A binder for this site on a putative CHC2 zinc finger from Verrucomicrobiota faces mixed chemistry: strands and loops where valines, a tyrosine and a cysteine lie among threonines, asparagines and charged side chains. It has to cover greasy surface while accommodating the polar groups nearby. All structures and outcomes here are model predictions, and none comes from an experiment.

Target sequence: MKKIIKKSSIEALKRQVSLLDLLSEDMQLTRVGDYYVAPSPFVPTNPVTLCVNCHVNRWRCTATGKHGDAIEYLKLAYRLPFIAAVEWLAKRYGFRLEYEGPTGAFGGIPQAELPLEAA

Starting binder: HREFRRLRREFLAREYRSAREMAEAIQEILEYYRRNRGADRREVADELSEILASALRRLKRFPPSDRREIERVLEEILDEIFELEQ

The predicted pose of the binder on its target:
Amino acid sequence: MKKIIKKSSIEALKRQVSLLDLLSEDMQLTRVGDYYVAPSPFVPTNPVTLCVNCHVNRWRCTATGKHGDAIEYLKLAYRLPFIAAVEWLAKRYGFRLEYEGPTGAFGGIPQAELPLEAA
Amino acid sequence: HREFRRLRREFLAREYRSAREMAEAIQEILEYYRRNRGADRREVADELSEILASALRRLKRFPPSDRREIERVLEEILDEIFELEQ
């Protein structure tokens, strides 16, 4: 049984999310011009292994090659499934997700056990 | 690419008297990297990150008036790290 979030809803959520704000809760970020840097939560080999490009709202870990947006960060850093990561962000930003209709008839159960303290 | 690692080690070990001197050294390393780009982009990105870390740590010794030139060069390091997103 899989719930499906409308793609338009996911895209709208992404426009509300600030990657910088999200990461600032997990790490101390240092500004370098138009970028920010921090120790990577994946392999903290030095204090600037995680790099953040704020113009495009994306991150990169130089030690592992992992990269992405806020959703990918939650998937990789908190080991969340895609839907759980989206629902976590939606709850954090007060965003109401829109799901595909009741084609599944599965009851569209919301994520209730998100690890809010880990963020 | 072995030569890039040697240049990185020399940068990490050398003392600089001014922010300009350090910025020039970083610029030379970036010029070498740009002329000699290879297939190991991930490994080079990690090595560029080490140069960045060392430069940020040492930047505090220099007057704030010198930081703008260093910051430009540090941004160039980050531009190269994010090149995969072009």

This 86-residue minibinder meets the target with its third helix (contacts from positions 42 to 56) and its fourth (71 to 85). Swaps are always in the binder, and the residues they touch are the target's. Each design is compared with the working design, the best so far.

The binder's Leu52 rests against the target's Val48, while its terminal Gln86 has no lasting partner. Is leucine 52 to valine, with glutamine 86 to serine, a predicted upgrade? Yes, and both swaps carry forward. Val52 still meets Val48, and the binder's Asp46 gains hydrogen bonds to the target's Thr45 and Thr62. A shorter side chain may let the helix settle differently.

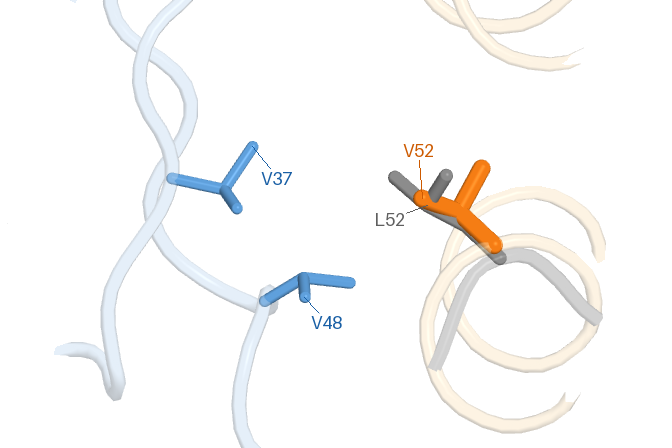
Leucine 52 to valine beside Val37 and Val48, with the old side chain gray, the new one orange and target residues blue. The close-ups each come from a single predicted structure, whose polar contacts are dashed; the description keeps to bonds found in a majority of the models.

The binder's Asp46 bonds to Thr45 and Thr62, and its Glu75 to the backbone of Asp34. Would aspartate 46 to methionine, with glutamate 75 to phenylalanine, be expected to raise or lower binding? Lower it sharply. Met46 touches only Ala63, and Phe75 only Tyr35. Neither side chain can make those hydrogen bonds, a plausible cost.

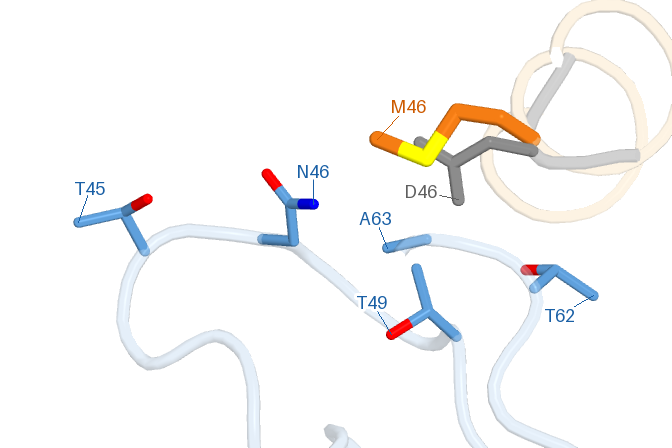
Aspartate 46 to methionine, with the target's Thr45, Thr62 and Ala63.

Asp46 still holds those threonines, and the binder's Glu85 forms a salt bridge with Arg60. How does aspartate 46 to asparagine, with glutamate 85 to leucine, fare in the model? Better, and this becomes the working design. Asn46 lies against Thr62 without the hydrogen bonds, and Leu85 covers Arg60 and Thr62. Nonpolar packing and less buried charge may outweigh the lost polar contacts.

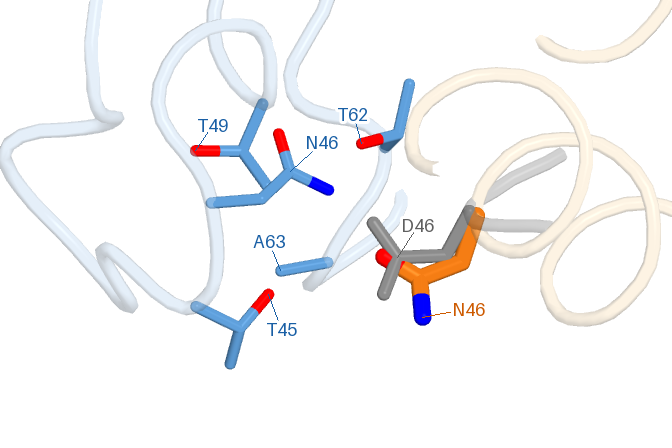
Aspartate 46 to asparagine, with the target's Thr45, Thr62 and Ala63.

The binder's Glu50 grazes the target's Asn46, while Phe82 spreads across Tyr35, Cys51, Val52, Asn53 and Arg58 through Arg60. Does glutamate 50 to aspartate, with phenylalanine 82 to serine, give a stronger predicted binder? No, a much weaker one. Asp50 loses touch and Ser82 only brushes Tyr35. Uncovering the surface beneath the ring is the likelier cause.

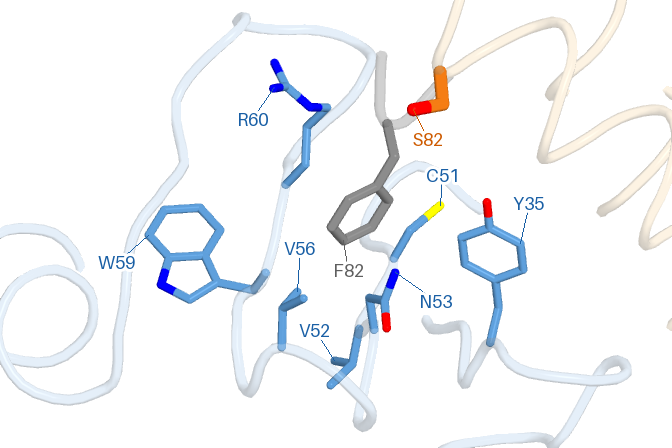
Phenylalanine 82 to serine, with the target's Tyr35, Cys51, Trp59 and Arg60.

The binder's Arg42 bonds to the backbone of Ala63 and touches Thr64 and Gly65, while Phe82 covers its broad patch. Is arginine 42 to leucine, with phenylalanine 82 to tryptophan, a computed upgrade? No, a sideways move. Leu42 meets Thr62 and Thr64. Trp82 covers most of the patch, but the binder's Leu78 and Ile81 lose contacts, so the larger ring may crowd its neighbors.

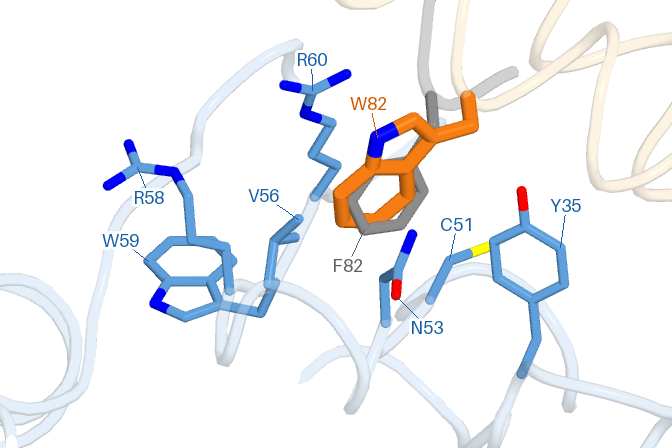
Phenylalanine 82 to tryptophan, with the target's Tyr35, Cys51, Trp59 and Arg60.

The binder's Asn46 touches Thr62, Ala53 sits against the target's Asn46 and Val48, and Phe82 spans the strands. Should asparagine 46 to glutamine, alanine 53 to valine and phenylalanine 82 to threonine raise or lower predicted binding? Lower it greatly. No reliable placement emerges, so contacts cannot explain the result, though losing the ring is a reasonable suspect.

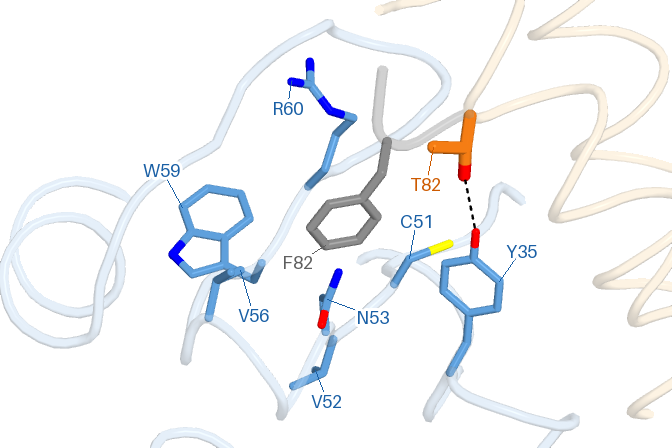
Phenylalanine 82 to threonine, with the target's Tyr35, Cys51 and Arg60.

The binder's Ser49 hydrogen-bonds to the target's Asn46 and Thr62, and Leu74 skims Val32. How does serine 49 to lysine, with leucine 74 to aspartate, fare in prediction? Far worse. The model cannot place this binder with confidence. Lysine may be too long for serine's slot, and aspartate may disturb the helix packing.

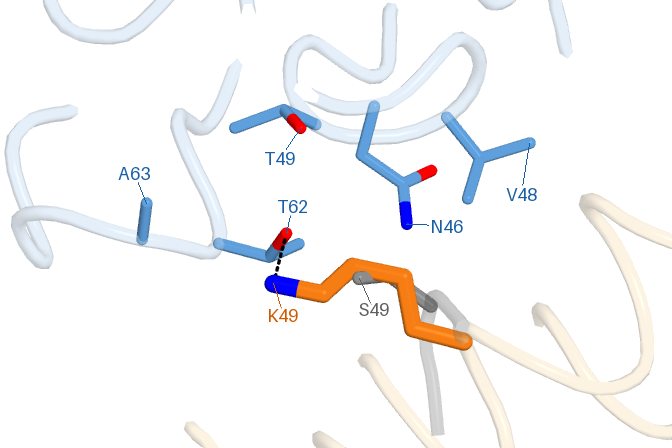
Serine 49 to lysine, with the target's Asn46, Val48 and Thr62.

The binder's Leu78 nestles among Val32, Tyr35, Val37 and Cys51, and Asp79 hydrogen-bonds to Tyr35. Is leucine 78 to isoleucine, with aspartate 79 to glutamate, predicted to bind more strongly? No, far more weakly. Ile78 keeps the same partners, but Glu79 loses the bond. That loss, or isoleucine's different branching, could be responsible.

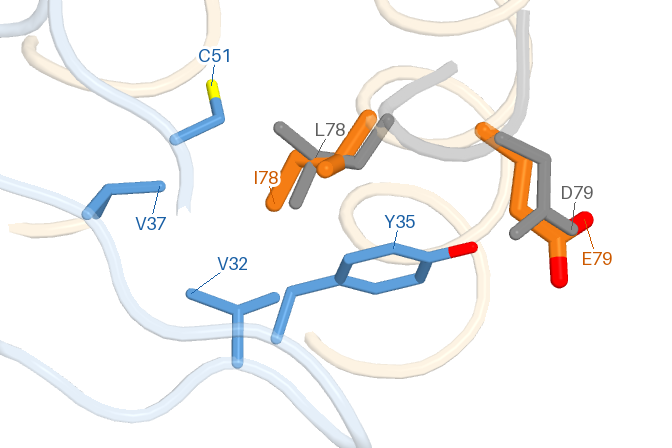
Leucine 78 to isoleucine and aspartate 79 to glutamate, with the target's Val32, Tyr35, Val37 and Cys51.

The binder's Leu48 has no regular partner, Ala53 meets the target's Asn46 and Val48, and Phe82 lies over the strands. Are leucine 48 to phenylalanine, alanine 53 to glycine and phenylalanine 82 to tryptophan a modelled upgrade? No, they break even. Phe48 stays out of contact, Gly53 just reaches Val48, and Trp82 again covers most of the patch. Both aromatic and very small replacements seem tolerable at these respective contact sites, 82 and 53.

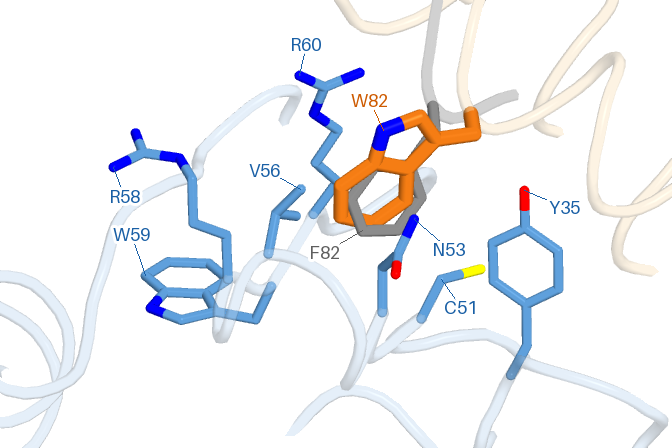
Phenylalanine 82 to tryptophan, with the target's Tyr35, Asn53, Arg58 and Trp59.

The binder's Arg42 holds the Ala63 backbone, Ala53 adjoins Val48, and Ser86 brushes Arg60. Would arginine 42 to threonine, alanine 53 to tyrosine and serine 86 to glutamine be expected to raise or lower binding? Lower it substantially. Thr42 loses contact, Tyr53 meets Pro47 and Val48, and Gln86 changes little. Ser49 also loses its bond to the target's Asn46, perhaps because tyrosine props the helix away.

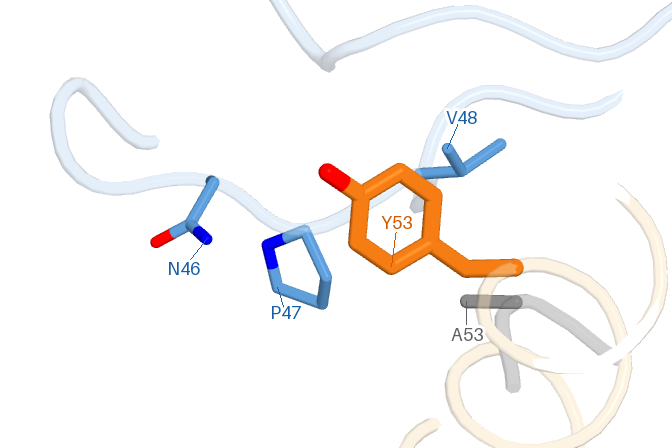
Alanine 53 to tyrosine, with the target's Asn46, Pro47 and Val48.

The binder's Glu75 bonds to the Asp34 backbone despite their like charges, and Phe82 occupies its patch. How does glutamate 75 to glutamine, with phenylalanine 82 to tryptophan, fare in the model? About equally. Gln75 keeps the bond without the repulsion, while Leu78 and Ile81 again lose contacts beside Trp82. The effects may cancel, or both may be small.

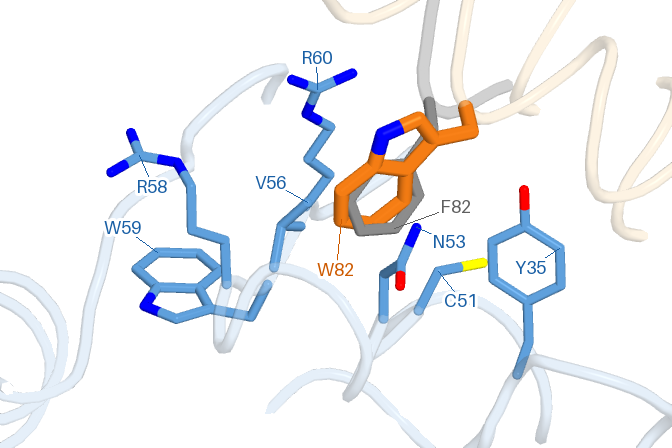
Phenylalanine 82 to tryptophan, with the target's Tyr35, Cys51, Arg58 and Arg60.

The binder's Leu78 and Phe82, a turn apart, share Tyr35 and Cys51. Does leucine 78 to proline, with phenylalanine 82 to tryptophan, strengthen predicted binding? No, it weakens it drastically, leaving no trustworthy complex. Tryptophan is tolerated in other designs, so suspicion falls on proline, which disrupts a helix's backbone hydrogen bonding.

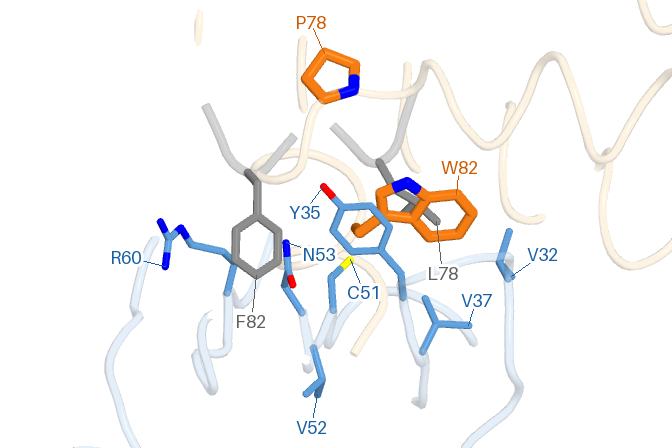
Leucine 78 to proline and phenylalanine 82 to tryptophan, laid onto the earlier design's pose, with the target's Val32, Tyr35 and Cys51.

The binder's Arg42 and Glu75 bond to the backbones of Ala63 and Asp34, and Ala53 touches the target's Asn46 and Val48. Are arginine 42 to methionine, alanine 53 to asparagine and glutamate 75 to glutamine a predicted upgrade? No, a steep downgrade. Met42 packs without bonding, Asn53 meets Pro47 and Val48, and Gln75 adds a bond to Asp34. Since Gln75 is tolerated elsewhere, as is losing arginine, extra bulk at 53 is the likeliest problem.

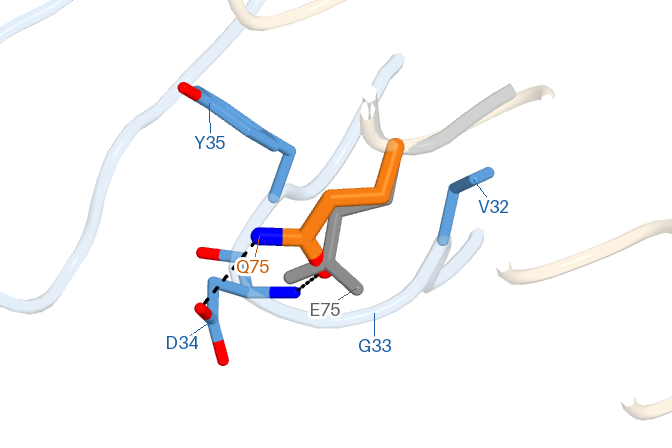
Glutamate 75 to glutamine, with the target's Gly33, Asp34 and Tyr35.

The binder's Glu75 lies along Gly33, Asp34 and Tyr35, and Leu78 fills the neighboring nonpolar patch. Should glutamate 75 to lysine, with leucine 78 to methionine, raise or lower modelled binding? Lower it markedly. Lys75 touches only Gly33, forming no salt bridge with Asp34, while Met78 keeps leucine's partners. The lost backbone bond or methionine's flexibility may be to blame.

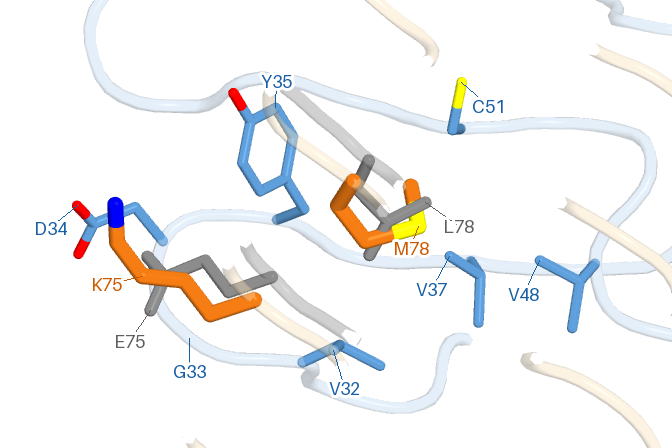
Leucine 78 to methionine and glutamate 75 to lysine, with the target's Val32, Asp34, Tyr35 and Cys51.

The binder's Ser49 bridges the target's Asn46 and Thr62, and Leu85 covers Arg60 and Thr62. How does serine 49 to glutamine, with leucine 85 to serine, fare in prediction? Much worse. Gln49 touches Val48 and Thr62 without hydrogen bonds, and Ser85 bonds to Arg60 but leaves Thr62. Other third-helix contacts vanish, suggesting that glutamine, like lysine, is too long here.

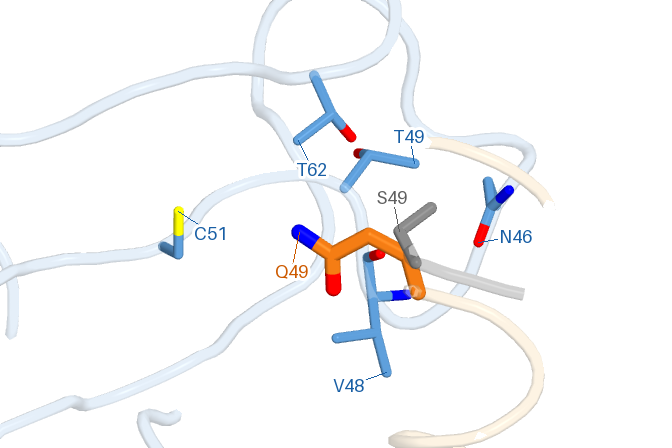
Serine 49 to glutamine, with the target's Asn46, Val48 and Thr62.

The binder's Ala45 lightly meets Thr62, and Leu56 leans on Val32. Is alanine 45 to glutamate, with leucine 56 to methionine, expected to bind more strongly? No, much more weakly. Glu45 gains a salt bridge with Arg60 and Met56 adds Thr30, but the binder's Asn46 and Leu85 lose Thr62. Glutamate may crowd that threonine at a cost the salt bridge cannot repay.

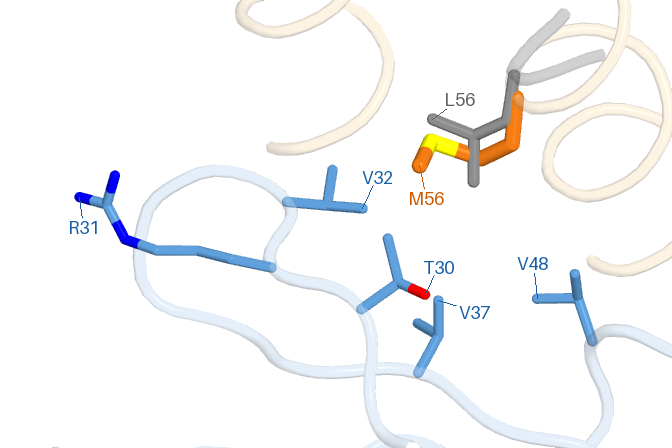
Leucine 56 to methionine, with the target's Thr30, Arg31 and Val32.

The binder's Arg42 bonds to the Ala63 backbone, Ser54 has no steady partner, and Glu75 sits near the like-charged Asp34. Are arginine 42 to leucine, serine 54 to glutamate and glutamate 75 to histidine a computed upgrade? Yes, and all three join the working design. Leu42 rests on Thr64, Glu54 stays out of contact, and the binder's Glu50 gains a bond to the target's Asn46. His75 packs along Gly33 to Tyr35, keeping the backbone bond and adding another to Asp34. Replacing repulsion with a ring that can donate hydrogen bonds plausibly helps, though no design isolates it.

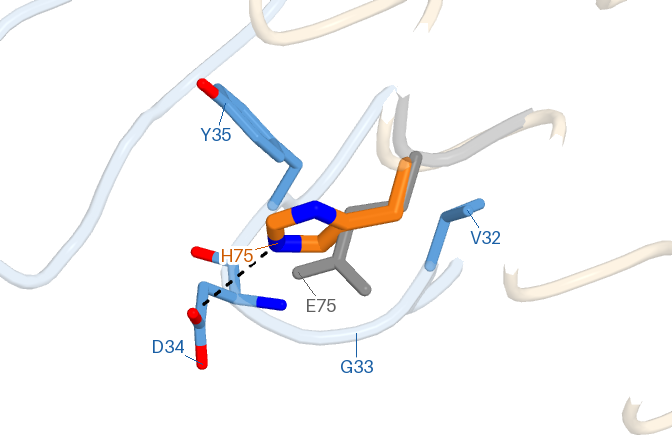
Glutamate 75 to histidine, with the target's Gly33, Asp34 and Tyr35.

The binder's Glu50 now bonds to the target's Asn46, and Phe82 still spans the strands. Would glutamate 50 to glutamine, with phenylalanine 82 to asparagine, be expected to raise or lower binding? Lower it severely. Gln50 merely grazes Pro47, and Asn82 keeps only a hydrogen bond to Arg60, probably a poor substitute for the ring's broad packing.

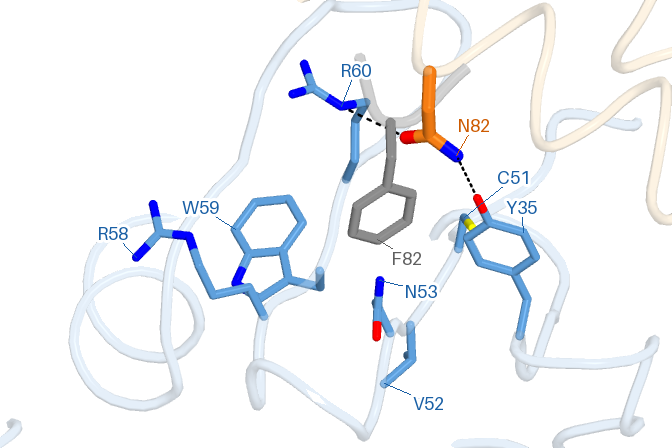
Phenylalanine 82 to asparagine, with the target's Tyr35, Cys51, Trp59 and Arg60.

The best design overall carries Leu42, Asn46, Val52, Glu54, His75, Leu85 and Ser86. It has a confidently modelled interface and is predicted to bind far better than the start.

Final binder: HREFRRLRREFLAREYRSAREMAEAIQEILEYYRRNRGADRLEVANELSEIVAEALRRLKRFPPSDRREIERVLHEILDEIFELLS

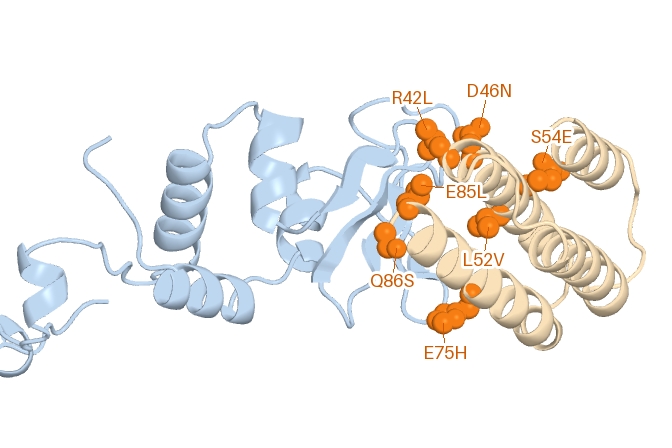
The whole final complex, with the target pale blue, the binder pale orange and side chains that differ from the start as orange spheres.

The predictions favor a fourth helix with an aromatic ring at 82 across the target's Tyr35, Cys51 and Arg58 to Arg60; phenylalanine suffices, and tryptophan brings no evident gain. They favor leucine at 78 against Val32 and Val37, histidine at 75 beside Asp34, aspartate at 79 bonding to Tyr35, and leucine at 85 over Arg60 and Thr62.

On the third helix, they favor compact side chains: alanine at 45 and 53, valine at 52 against the target's Val48, and serine at 49 bonding to its Asn46 and Thr62. They disfavor small polar residues at 82, proline at 78, and added bulk at 45, 49 or 53. Because every design combines swaps, each single-position preference remains an inference.